# Recognizing a Charged Helical Surface on an LprI-like Protein

A helical surface that mixes charged, polar and nonpolar side chains poses a chemical problem: a binder must cover the greasy patches while compensating polar groups for the water they lose. Here that surface belongs to a lysozyme inhibitor LprI-like N-terminal domain-containing protein from Burkholderiales.

Target sequence: MKRRKLSMILCLAAASVTATANSQEPVCHNDGSGADSAVCAHQGFVRADAQLNDAYRAALDLLGGDTERADARAALVAAQRQWIKFRDADCQVQDRIFQHGTLRAAIVESCLKNLTEQRTKELKALWLP

Starting 64-residue minibinder: QKPYISEEDKEKLREIYEKYKDLEEYYPDFTEEEKALLEKLHNKGIKIYGTTGAIDQIKEVLEQ

Predicted starting complex, target first:
């Protein structure tokens, strides 16, 4: 008769910030330069983009699986496509306003990040009136 | 002038577009290799911002 020890299974969430690819990816130093600010803002946007995808998938899953919610699910897909076009267009206003400044790229990346984070909150709150 | 994209990278973008263009959910789950290409092109100044909405952005790049 085998004794089974109850081990606490520590699921180490390996948060892999993987730079295992041999690409020359720019590094964010937070040194205050315009070029470094753009790198740092882009990395923040990439994280926000991943979180939005997770929230959008979760919302689709909650609306999936029955015909009663099929039209709500289709409306969410349509809304998300329009929202992406709005986000990109809205941040082009910033791109044009600051097109001659040394912070141009950082401003655009921060705009994309902030709108993406706000949308994530909206998708998570869809069931709250 | 717009940034240069090699013919090899353009063909990879066409493959990505064809793979994902008809998704009903508009939710591409790009592979790591595909994401690396998108990031490479972004770093060259191509208007592909991330993964969300990238299918439409890829279409626009290929149509230029």

All structures and binding effects are computed by a predictive model rather than measured.

## Candidate 1

Two substitutions are made in the starting binder: Thr52 to Ser and Gln57 to His. Loop residue Thr52 hydrogen-bonds to target Asp49 and Asn53 and touches Leu52 and Ile84; Gln57, in helix 3, hydrogen-bonds to target Asp88.

This is a better predicted binder and becomes the running best. Ser52 keeps target Asp49, gives up the other partners and bonds to Arg87, while His57 retains target Asp88. A smaller hydroxyl side chain may fit more easily, though either substitution could be responsible.

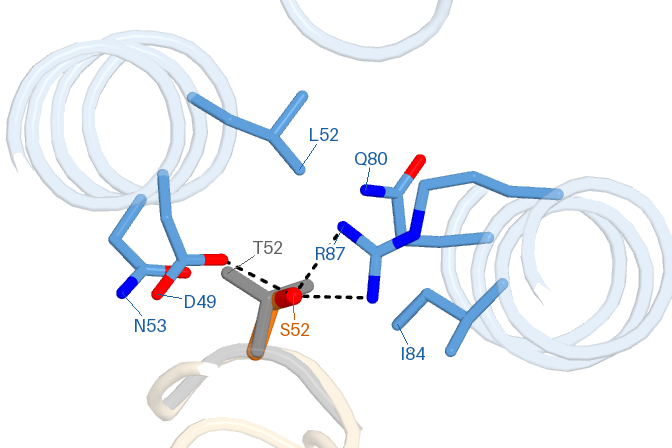
Thr52 to Ser near target Asp49, Asn53 and Arg87, with the old side chain gray, the new orange and target residues blue. The close-ups each come from a single predicted structure, whose polar contacts are dashed; the discussion ignores those that don't recur across predictions.

## Candidate 2

The binder's earlier interface loop takes Glu25 to Leu and Tyr27 to Trp. Glu25 pairs with target Arg73 and bonds through its backbone to Tyr56; Tyr27 lies against target Asn53, Tyr56 and Arg57.

Predicted binding is essentially unchanged, so the running best stands. Leu25 exchanges the salt bridge for contact with target Leu60, and Trp27 reaches target Asp49 and Leu52. Added nonpolar contact may merely offset lost polar interactions.

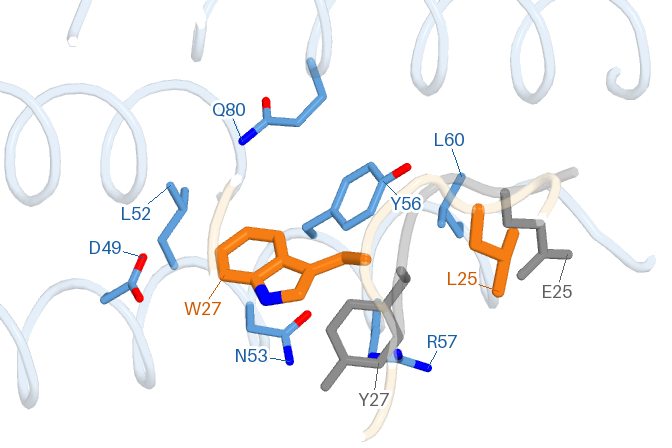
Glu25 to Leu and Tyr27 to Trp beside target Tyr56, Arg57 and Leu60.

## Candidate 3

Tyr49 to Arg accompanies the reversion Ser52 to Thr. Loop residue Tyr49 rests on target Phe45, Asp88 and Leu112, while Ser52 bonds to target Asp49 and Arg87.

The pair is predicted to destabilize the complex and is dropped. Arg49 gains a salt bridge to target Asp88, but Thr52 bonds to target Asn53 instead of Asp49 and Arg87. That loss plausibly outweighs the new charge pair.

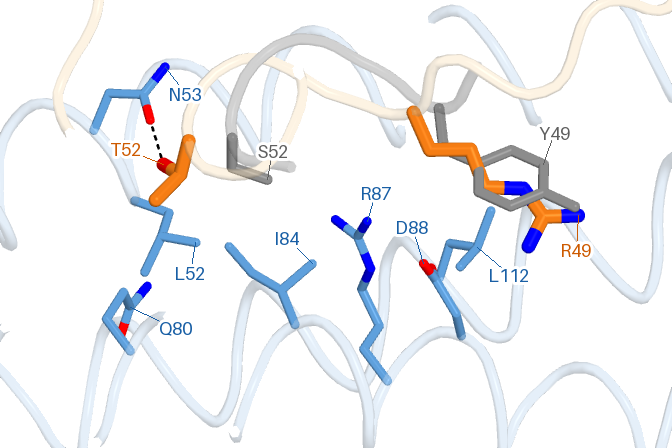
Tyr49 to Arg and Ser52 to Thr near target Asn53, Ile84 and Asp88.

## Candidate 4

This candidate combines Glu39 to His with Tyr49 to Leu. Glu39, in helix 2, hydrogen-bonds to target His42; Tyr49 covers target Phe45, Asp88 and Leu112.

It is a poorer predicted binder and is set aside. His39 leaves target His42 for Val46, while Leu49 loses target Phe45 but gains a backbone bond to Arg87. Breaking the glutamate–histidine hydrogen bond is one possible cause.

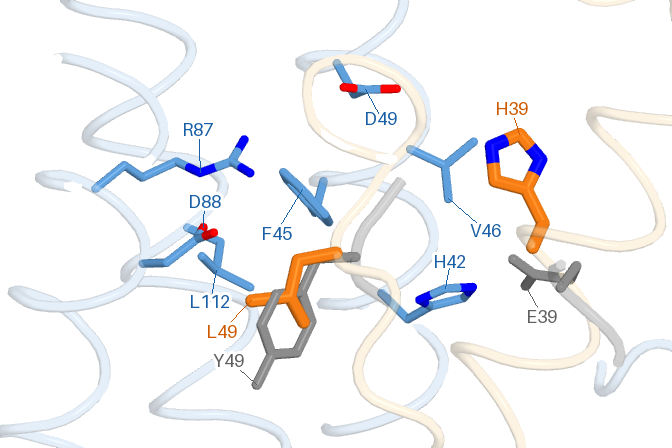
Glu39 to His and Tyr49 to Leu with target His42, Val46 and Arg87.

## Candidate 5

Three loop positions change: Leu23 to Gln, Tyr49 to Leu and Thr51 to Ile. Leu23 has no lasting target contact, Tyr49 meets target Phe45, Asp88 and Leu112, and Thr51 hydrogen-bonds to target Asp49 and Asn53.

Together they are predicted to stabilize the complex, and all enter the running best. Gln23 remains unengaged, and the Leu49 backbone bonds to target Arg87. Ile51 keeps its backbone bond to target Asp49 and leans on Asn53, suggesting that the hydroxyl is dispensable. Leu49 also appears in the previous candidate, so its companions evidently matter.

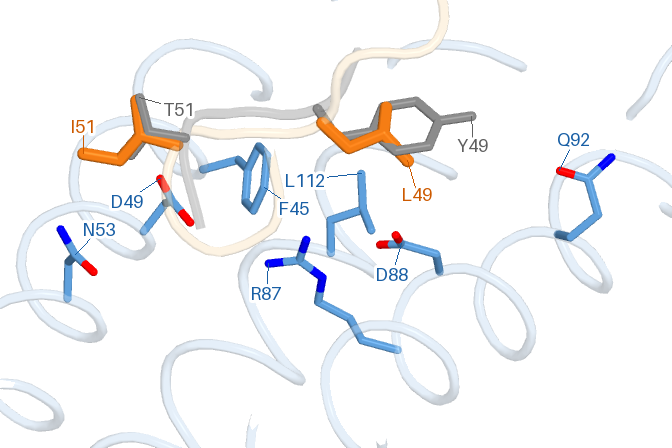
Tyr49 to Leu and Thr51 to Ile near target Asp49, Asn53 and Arg87.

## Candidate 6

Next come Lys47 to Met and Ser52 to Gln. Loop residue Lys47 only grazes target Gln92, whereas Ser52 holds target Asp49 through backbone and side chain.

The result, a far poorer predicted binder, is discarded. Met47 finds no steady partner, Gln52 loses the hydrogen bonds, and the binder shifts, parting the Leu49 backbone from target Arg87. Glutamine is probably too long to reproduce serine's geometry.

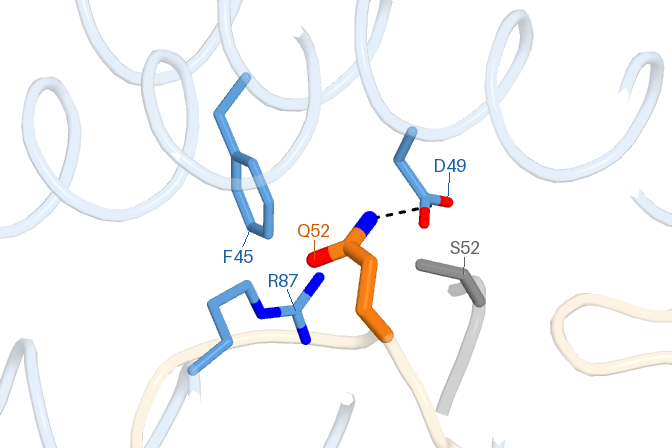
Ser52 to Gln near target Asp49 and Arg87, with the old binder overlaid on the new pose.

## Candidate 7

Glu24 to Val is paired with Tyr27 to Phe. Loop residue Glu24 brushes target Val77, and Tyr27 lies across target Asn53, Tyr56 and Arg57.

These substitutions are predicted to destabilize the complex greatly, and neither is kept. Val24 stays peripheral, while the Phe27 ring leaves target Arg57 for Gln80 and Ile84, although its backbone bonds to that arginine. The tyrosine hydroxyl may help position the ring, or the lost charge may matter near the target's arginines.

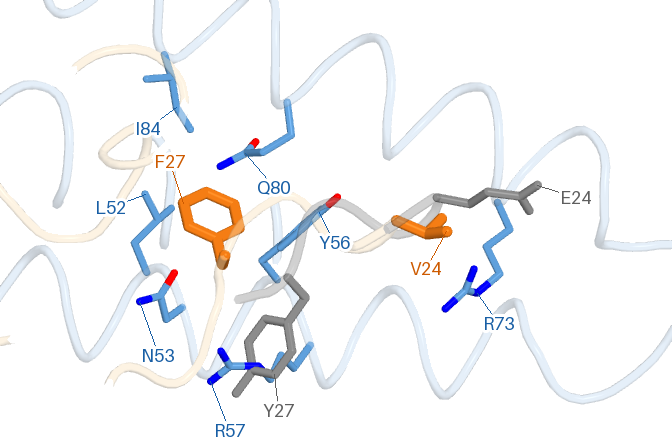
Glu24 to Val and Tyr27 to Phe among target Tyr56, Arg57 and Gln80.

## Candidate 8

The substitutions are Tyr26 to Pro, Leu49 to Phe and His57 to Asn. Loop residue Tyr26 leans on target Arg81, Leu49 engages target Arg87 and Asp88, and His57 bonds to target Asp88.

A much poorer predicted binder results, leaving the running best in place. Pro26 and Phe49 add nonpolar contacts, but hydrogen bonds to target Tyr56, Arg87 and Asp88 disappear. Proline may distort the neighboring Glu25 backbone, and asparagine may fall short of the aspartate.

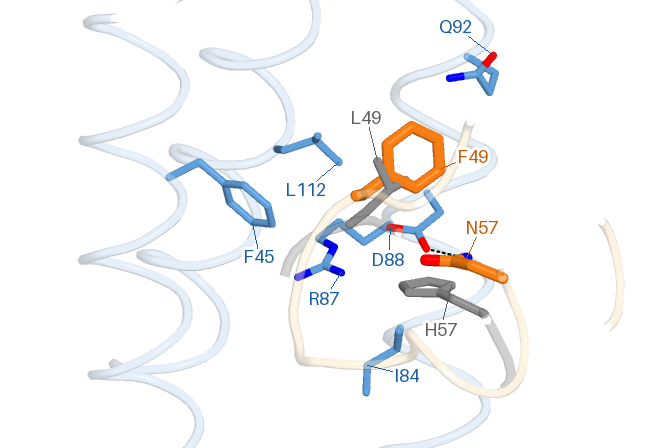
Leu49 to Phe and His57 to Asn near target Arg87, Asp88 and Leu112.

## Candidate 9

Two acids are replaced, Glu25 to Gln and Glu39 to Trp. Glu25 now pairs with target Arg57 and bonds to Tyr56; Glu39 bonds to target His42.

The change is predicted to destabilize the complex severely and is rejected. Gln25 moves to target Arg81, and Trp39 to target Val46. Since Candidate 2 tolerates losing Glu25, suspicion leans toward position 39, although the backgrounds differ.

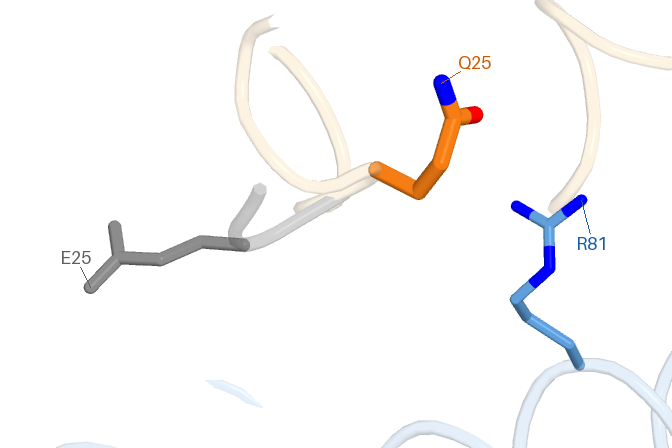
Glu25 to Gln beside target Arg81, with the old binder superimposed on the new pose.

## Candidate 10

Glu24 to Ala joins Asp56 to Leu. Glu24 skims target Val77, while Asp56, in helix 3, forms a salt bridge with target Arg81.

This candidate is a poorer predicted binder and goes no further. Leu56 settles against target Lys85, Tyr26 also leaves target Arg81, and Glu25 and Tyr27 release target Arg57. The aspartate may hold its arginine where the binder loop can use it.

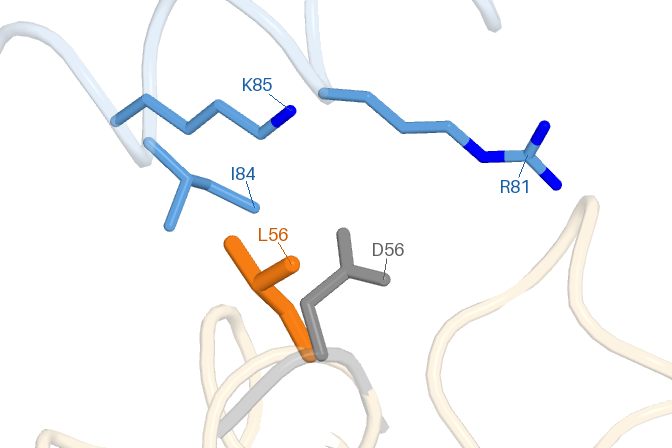
Asp56 to Leu with target Arg81, Ile84 and Lys85.

## Candidate 11

Here the binder takes Tyr27 to Glu and His57 to Gln. Tyr27 spans target Asn53, Tyr56 and Arg57; His57 hydrogen-bonds to target Asp88.

Predicted to destabilize the complex, the pair is not retained. Glu27 keeps only target Asn53 and forms no salt bridge with Arg57, while Gln57 scarcely reaches target Asp88. A complementary charge seems a poor exchange for a broad ring.

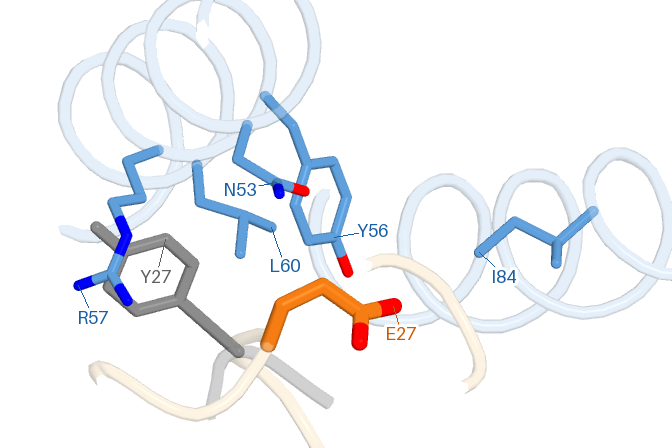
Tyr27 to Glu facing target Asn53, Tyr56 and Arg57.

## Candidate 12

The loops receive Tyr26 to Ala, Leu49 to Phe and Gly50 to Thr. Tyr26 contacts target Arg81, Leu49 meets target Arg87 and Asp88, and Gly50 lightly touches target Phe45 and Asp49.

This far poorer predicted binder is abandoned. Thr50 gains firmer contact with target Phe45, but the binder moves, losing backbone bonds to target Asp49, Tyr56 and Arg87. Glycine may permit a loop shape that bulkier residues disturb, though the missing Tyr26 ring could also contribute.

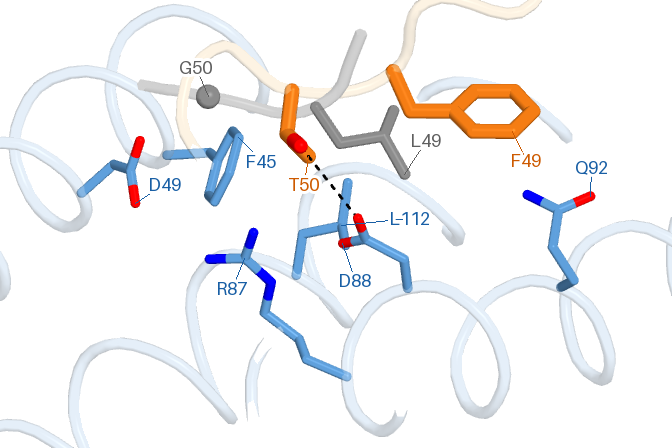
Leu49 to Phe and Gly50 to Thr near target Phe45, Asp49 and Arg87.

## Candidate 13

Glu39 to Tyr and Ser52 to Asn replace hydrogen-bond partners of target His42 and Asp49, respectively.

The combination is predicted to destabilize the complex, so the running best holds. Both new residues bond to target Asp49, but target His42 loses its hydrogen bonds to binder positions 39 and 42. Every replacement of Glu39 so far abandons that histidine, suggesting a shared cause.

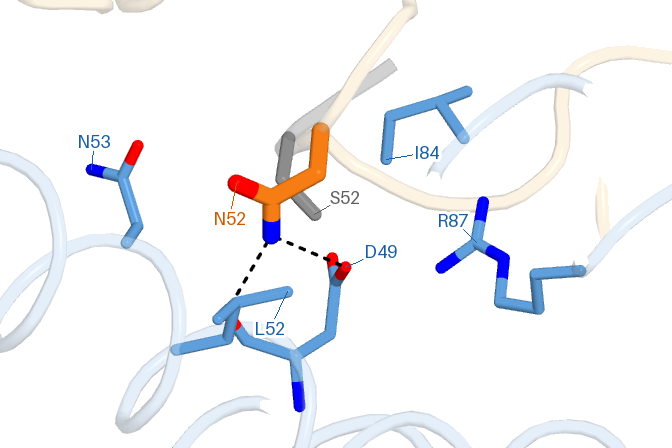
Ser52 to Asn beside target Asp49, Leu52 and Asn53.

## Candidate 14

Aromatic rings arrive through Glu24 to Tyr, Glu25 to Trp and Gly53 to Phe. Glu24 and loop residue Gly53 graze target Val77 and Ile84, respectively; Glu25 engages target Tyr56 and Arg57.

The candidate is a much poorer predicted binder and is not kept. It cannot be placed reliably on the target, so no contacts explain the result. Crowding and lost negative charge are both possible.

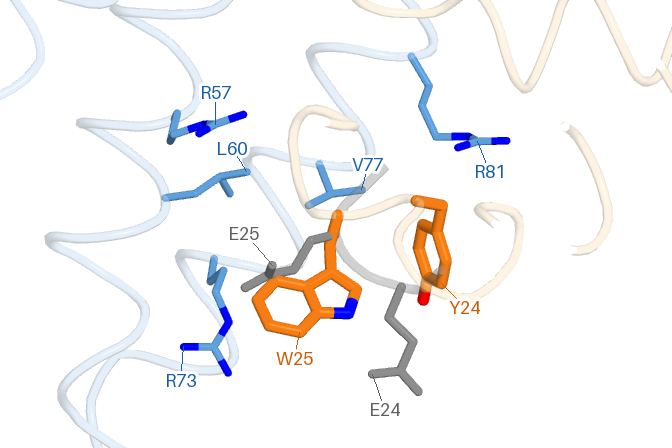
Glu24 to Tyr and Glu25 to Trp with target Arg57, Arg73 and Val77.

## Candidate 15

Tyr27 to Ala comes with Lys47 to Met. Tyr27 covers target Asn53, Tyr56 and Arg57, whereas Lys47 just reaches target Gln92.

These substitutions are predicted to destabilize the complex sharply and are dropped. Ala27 retains only target Tyr56, and Met47 remains marginal. The missing ring is the likelier cause, although both candidates carrying Met47 fare badly.

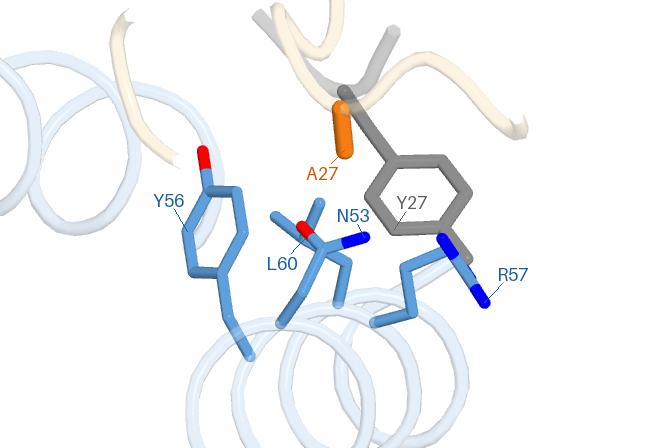
Tyr27 to Ala opposite target Asn53, Tyr56 and Arg57.

## Candidate 16

Pro28 to Val is combined with His42 to Tyr. Loop residue Pro28 brushes target Asn53; binder His42, in helix 2, hydrogen-bonds to target His42 and Glu109.

The result is a better predicted binder and becomes the running best. Tyr42 keeps both partners, the Val28 backbone bonds to target Asn53, and Tyr26 and Leu49 gain target Gln80 and Phe45, respectively. Replacing proline frees a backbone NH, which may explain the new bond, but neither substitution is tested alone.

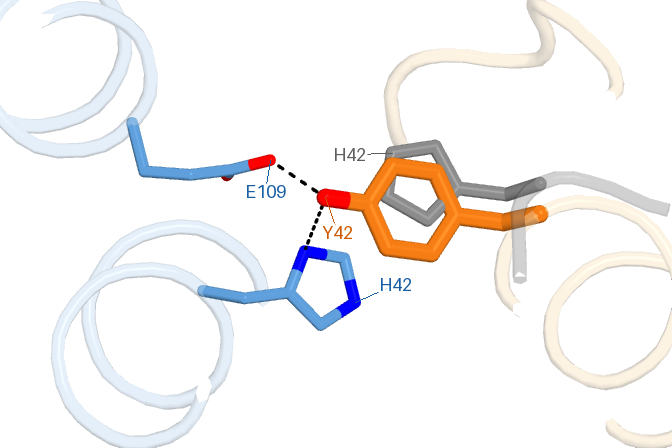
Binder His42 to Tyr beside target His42 and Glu109.

## What this target wants from a binder

Candidate 16 is the overall best and a far better predicted binder than the start. It carries Leu23 to Gln, Pro28 to Val, His42 to Tyr, Tyr49 to Leu, Thr51 to Ile, Thr52 to Ser and Gln57 to His.

Final sequence: QKPYISEEDKEKLREIYEKYKDQEEYYVDFTEEEKALLEKLYNKGIKILGISGAIDHIKEVLEQ

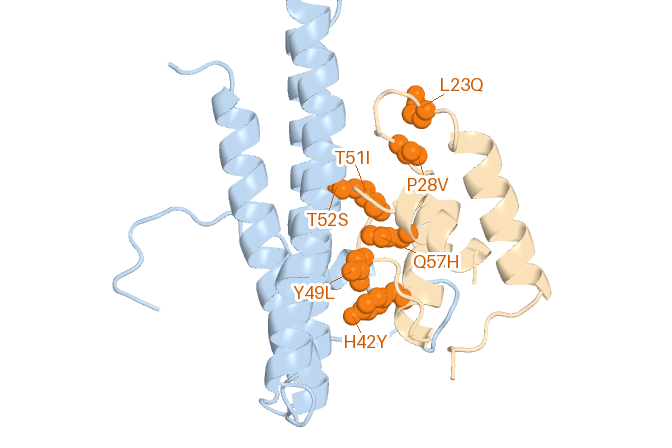
The final complex, with the target pale blue, the binder pale orange and side chains that differ from the start as orange spheres.

Because substitutions come in groups, individual preferences remain inferences. The predictions favor loops whose backbones hydrogen-bond to target Asp49, Asn53, Tyr56 and Arg87. In one loop, they favor tyrosines at 26 and 27 against target Arg81 and Arg57, flanked by acidic Glu25 and by Val28. In the other, they favor aliphatic residues at 49 and 51, glycines at 50 and 53, and a small serine at 52 facing target Asp49.

From the binder's helices, the favored partners are polar: Glu39 and Tyr42 for target His42, Tyr42 also for target Glu109, Asp56 for target Arg81, and His57 for target Asp88. The predictions argue against enlarging Ser52 or the nearby glycines, removing the loop tyrosines' rings, and trading Glu39 or Asp56 for nonpolar bulk.